# Mutations in a minibinder against a Cupriavidus transmembrane protein

The target is a transmembrane protein from Cupriavidus, or possibly one domain of it.

Target sequence: MKTSTATNACMTRAASIGVGIAIALSFAYSLHFNPRWYGDNGPGVGKLPRTIVLDYMKQAYDTGRGAEAAKGYFSPKMVDHNPGSIELRDGEPIRHEIRQVIAEGLVVAVYHRVEAARGEPAVDVLDVFKTGAYTGRIAERRRFVQFPPAGEAAKTTHSGDAK

Starting binder sequence: MTEEEFKKLSKDEQILYLIYIAALTKLFISFLNNSFGYFKHYLEMSKKSKSEEEKKQLLRDYINIQKELLEDTEERFKEIVEEYERKRK

All structures and effects on binding described here are predicted by computation rather than measured.

## 1. K26→H and H41→N

With K26→H and H41→N, computed binding goes down sharply from the starting design, which remains the current lead. Binder H26 keeps the lysine's contact with target Y38 and adds target S30 and W37. Binder N41 still touches target K47 and L48 and hydrogen-bonds to T51, gaining a bond to the L48 backbone but no longer packing against T51. The binder shifts, and its S30 and E68 lose contacts. Neither mutation can be blamed individually.

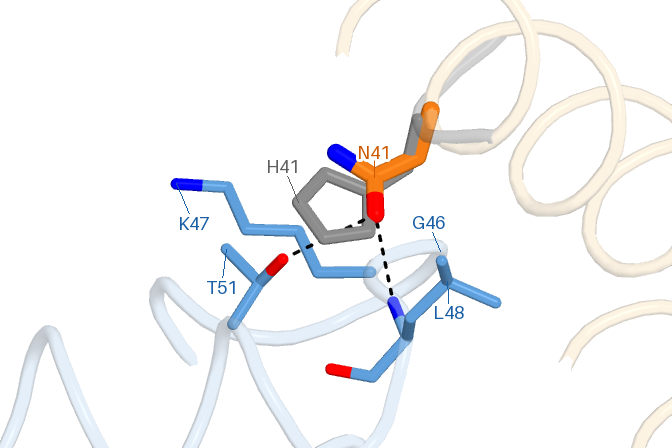
H41→N near target G46, K47, L48 and T51 (blue), with the old side chain (gray) overlaid on the pose of the new one (orange). Here and below, any dashes link polar atoms that lie close in one sampled model; only those that persist from model to model count as bonds in the text.

## 2. N33→D and M45→I

The modelled interaction gets weaker with N33→D and M45→I. Binder N33 rests against target W37, whereas D33 finds no lasting partner. Binder residue 45 stays peripheral, brushing target L48 instead of T51, and the binder moves. A carboxylate may be a poor neighbour for the tryptophan ring, though the two effects are not separated.

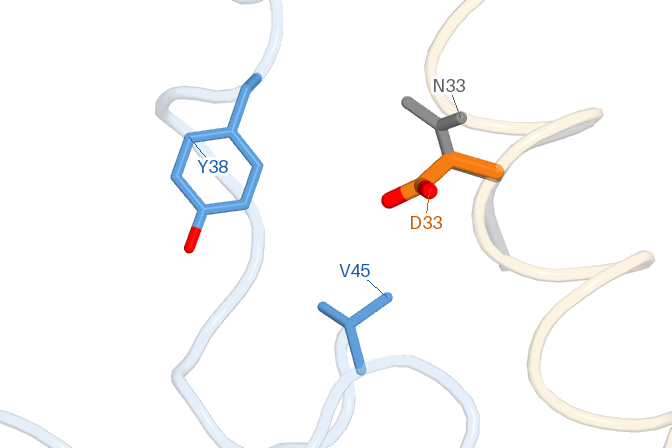
N33→D near target Y38 and V45, with the old binder overlaid on the new pose.

## 3. N34→F

N34→F makes computed binding go down. The binder's asparagine lies against target W37 and Y134. Phenylalanine keeps Y134, gives up W37 and reaches target G39, V45 and T135 as the binder repositions. Despite the added contacts, the ring may be too bulky for the original fit.

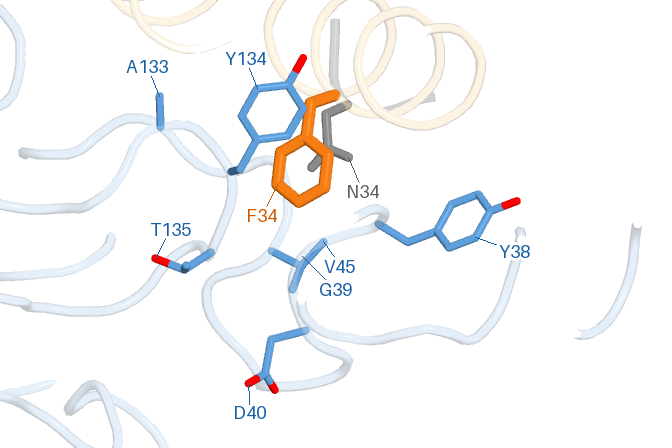
N34→F among target Y38, G39, V45, Y134 and T135.

## 4. I21→M and F31→K

Combining I21→M with F31→K gives a much weaker modelled interaction. Binder residue 21 has no persistent target contact in either form, and residue 31 only grazes the target. Yet the binder shifts, losing the hydrogen bond from its T73 to target Y134 and bringing its R76 near the like-charged target R36. The original hydrophobic residues may support the binder's own helix packing.

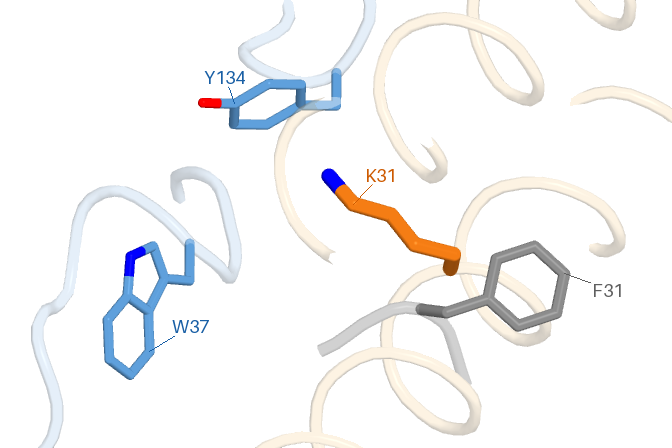
F31→K beside target W37 and Y134.

## 5. L69→F

Computed binding goes down steeply with L69→F. In the current lead, this helix 3 leucine sits against target A133 and Y134. The mutant cannot be placed reliably on the target, so its contacts are unknown, but the site plausibly lacks room for a rigid aromatic ring.

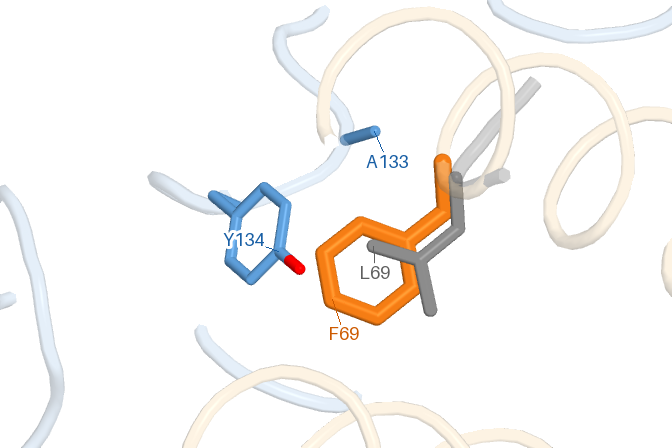
L69→F near target A133 and Y134, with the mutant overlaid on the earlier design's pose.

## 6. M45→F

M45→F leaves the modelled interaction far weaker. The binder's methionine makes only glancing contact with target T51, and the mutant has no trustworthy bound arrangement. So small a contact does not explain so large an effect.

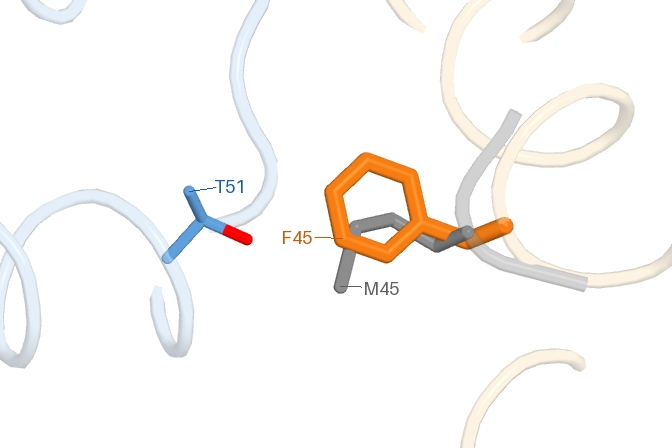
M45→F near target T51, with the mutant overlaid on the earlier design's pose.

## 7. L27→E and S30→A

For L27→E with S30→A, computed binding goes down by a wide margin. Binder A30 lies against target Y38 just as the serine does, and E27, like the leucine, only skims the target. The contacts offer little explanation, although a new charge near target Y38 and Y134 could be costly.

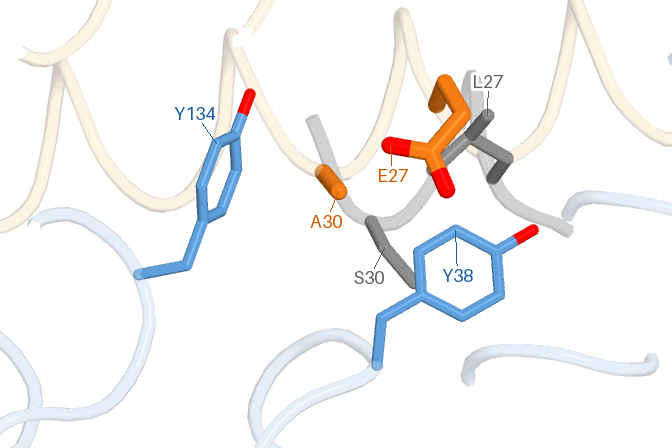
L27→E and S30→A beside target Y38 and Y134.

## 8. L58→Q

The L58→Q mutant has a weaker modelled interaction than the current lead. The binder's leucine lightly touches target L48, while glutamine makes no consistent target contact. A polar amide may give up useful hydrophobic packing, either here or within the binder.

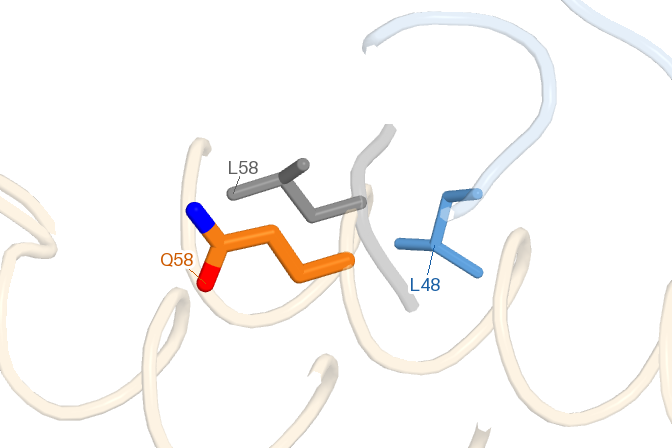
L58→Q near target L48.

## 9. T25→V and L69→F

When T25→V accompanies L69→F, computed binding goes down heavily. In the current lead, binder T25 contacts target I23 and binder L69 contacts target A133 and Y134, but the mutant yields no dependable pose. L69→F does the same alone, so little can be learned about the valine.

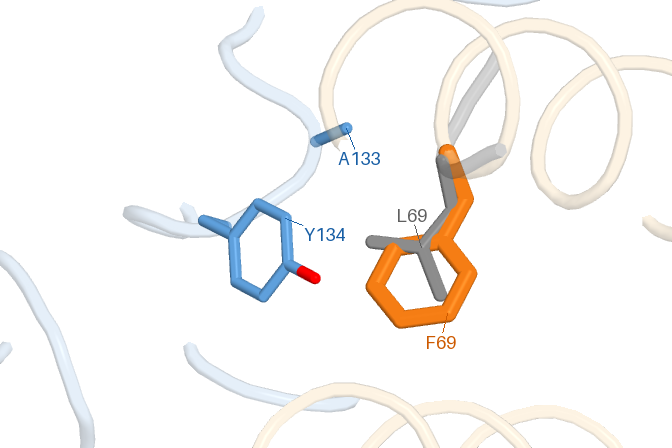
L69→F near target A133 and Y134, with the double mutant overlaid on the earlier design's pose.

## 10. D61→E

With D61→E, computed binding goes up, and this mutant becomes the current lead. Binder E61 preserves the aspartate's salt bridge to target R50 and also touches target A103, while binder S30 loses its packing against target Y38. The extra methylene probably lets the carboxylate meet the arginine more comfortably.

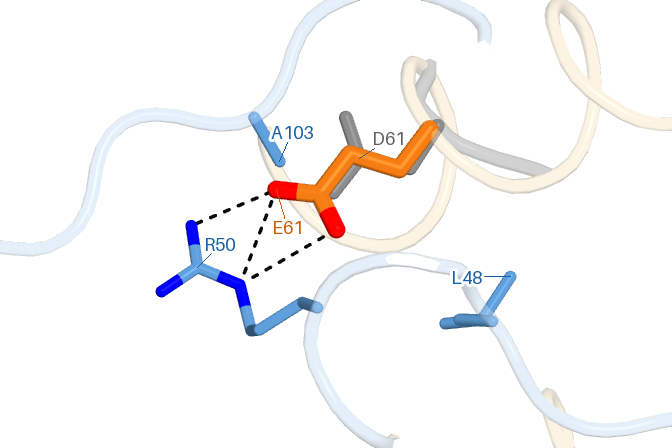
D61→E near target L48, R50 and A103, with the old binder overlaid on the new pose.

## 11. S30→P

Adding S30→P to the current lead makes the modelled interaction weaker. Binder S30 only brushes target W37 and Y134, whereas proline settles against target Y38 in a shifted pose. Proline cannot donate a backbone hydrogen bond and may distort helix 2, outweighing the new contact.

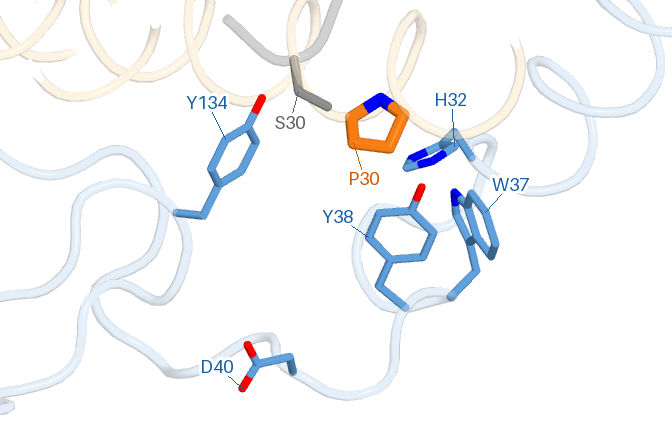
S30→P among target H32, W37, Y38, D40 and Y134.

## 12. N34→I and E68→I

The modelled interaction gets stronger with N34→I and E68→I, and both join E61 in the current lead. Binder I34 retains the contact with target Y134, and binder I68 covers target G105 as well as L106. Both mutations put a compact hydrophobic side chain against a largely nonpolar surface, which may explain the gain. Their separate shares are unknown.

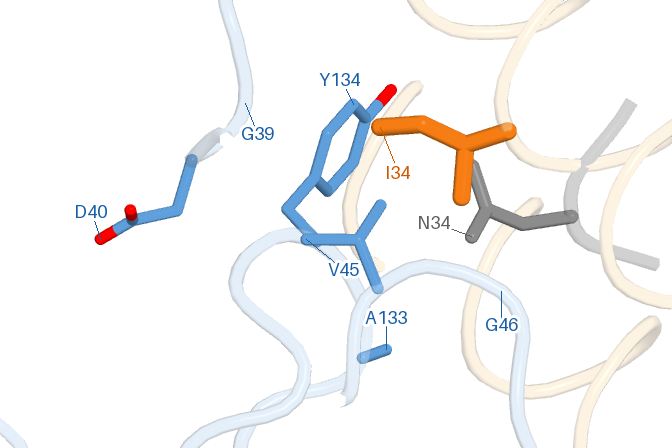
N34→I among target G39, V45, G46, A133 and Y134.

## 13. Y38→H and E61→L

Y38→H together with E61→L makes computed binding go down markedly. Binder Y38 lies along target G46 and K47 and hydrogen-bonds to the A133 backbone. The shorter histidine keeps only G46, adding a backbone-to-backbone bond there. Binder L61 touches target A103 but cannot form the R50 salt bridge, and binder H41 loses a bond that it makes to the target L48 backbone in the current lead. Either mutation could account for the drop.

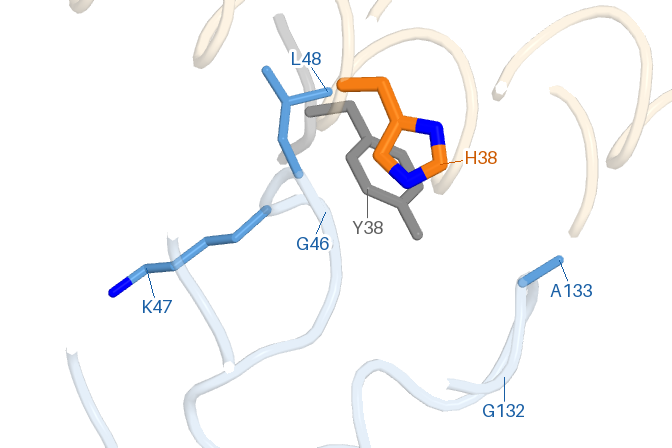
Y38→H beside target G46, K47, L48, G132 and A133.

## 14. E61→K and L69→K

A far weaker modelled interaction follows E61→K and L69→K, and the mutant has no reliable placement. In the current lead's arrangement, one lysine would face the positive target R50, and the other would bring charge against target A133 and Y134. Both look unfavorable, but neither is tested alone.

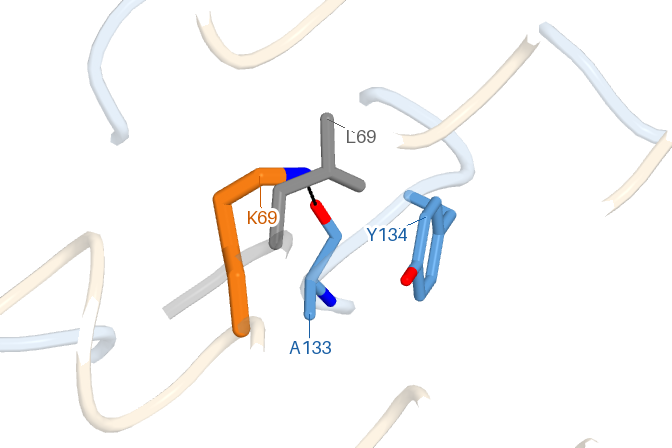
L69→K near target A133 and Y134.

## 15. E3→H

Computed binding is essentially unchanged by E3→H, and the current lead keeps E3. This helix 1 glutamate touches target M11, T12 and A15 and hydrogen-bonds to the T12 backbone. Histidine retains only the A15 contact, suggesting that the others contribute little.

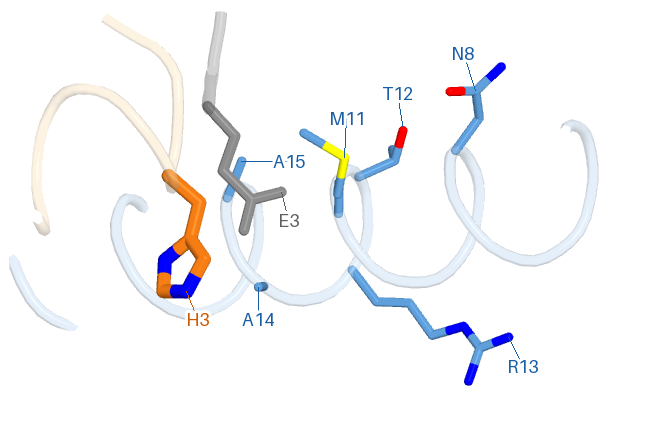
E3→H beside target N8, M11, T12, R13 and A15.

## 16. N33→M and E61→R

With N33→M and E61→R, computed binding goes down a long way. Binder residue 33 has no stable target contact in either the current lead or the mutant. Binder R61 loses the salt bridge to target R50 and merely grazes target A103 and E104, while binder H41 again loses its backbone bond to target L48. A few contacts appear elsewhere, but the charge reversal is the likelier explanation for the overall result.

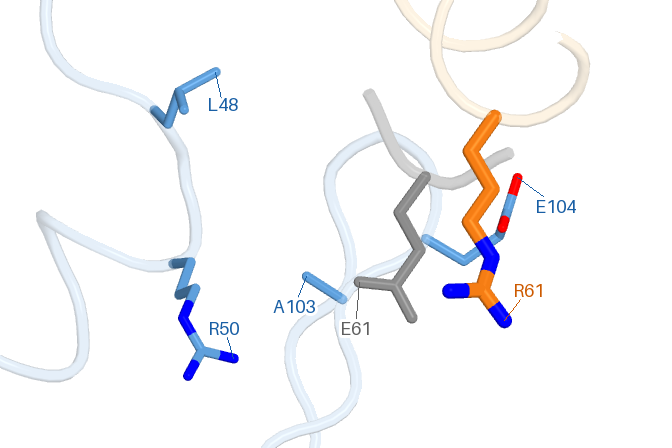
E61→R near target L48, R50, A103 and E104.

## 17. K26→R and G37→D

The modelled interaction holds about steady with K26→R and G37→D, and neither is carried forward. Binder K26 lies against target W37 and Y38, whereas arginine only skims W37. Binder D37 replaces the glycine's faint contact with target G46 by a salt bridge to target R36. The gain and loss may cancel, or both may be minor.

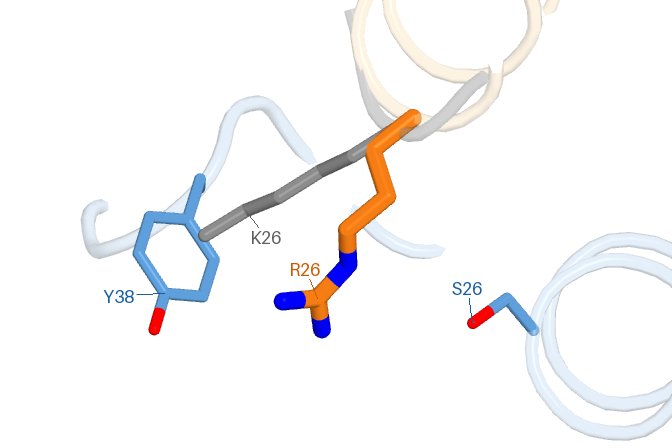
K26→R near target S26 and Y38, with the old binder overlaid on the new pose.

## Final design and target preferences

The best design is mutant 12, carrying N34→I, D61→E and E68→I. Its modelled interaction is much stronger than that of the starting binder, and its interface is predicted with confidence.

Final binder sequence: MTEEEFKKLSKDEQILYLIYIAALTKLFISFLNISFGYFKHYLEMSKKSKSEEEKKQLLREYINIQKILLEDTEERFKEIVEEYERKRK

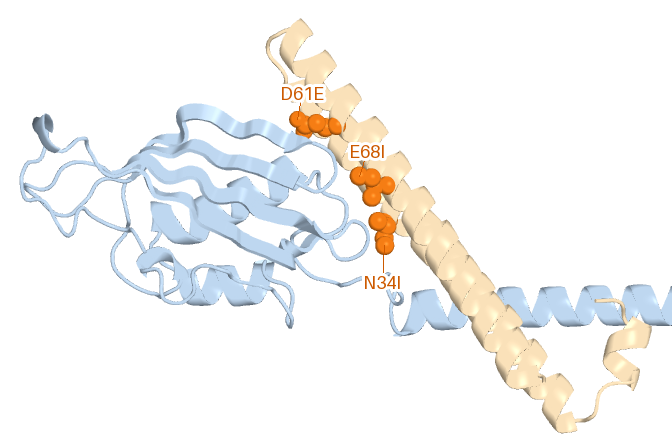
The final complex, with the target in pale blue, the binder in pale orange and the mutated side chains as orange spheres.

The predictions favor an acidic residue at binder position 61, opposite target R50, with glutamate preferred to aspartate. They also favor medium-sized aliphatic side chains over the neighbouring nonpolar surface: binder I34 and L69 at target Y134, and binder I65 and I68 at target L106. The support for I34 and I68 applies to the pair.

The favored design also keeps binder Y38 bonded to the target A133 backbone, and binder H41 bonded to target T51 and the L48 backbone, although neither position is varied alone. Binder T73 hydrogen-bonds to target Y134, and binder R60 and N64 engage target E104, but these positions are untested. Binder position 3 appears tolerant, as does the paired change at 26 and 37.

The predictions disfavor phenylalanine at binder positions 34, 45 and 69, proline at 30 and glutamine at 58. Every double mutant that removes the acid at 61 has much weaker computed binding. Hydrophobic binder residues with little target contact, such as L27, F31, M45 and L58, also seem best retained, and extra contacts alone do not ensure a stronger modelled interaction.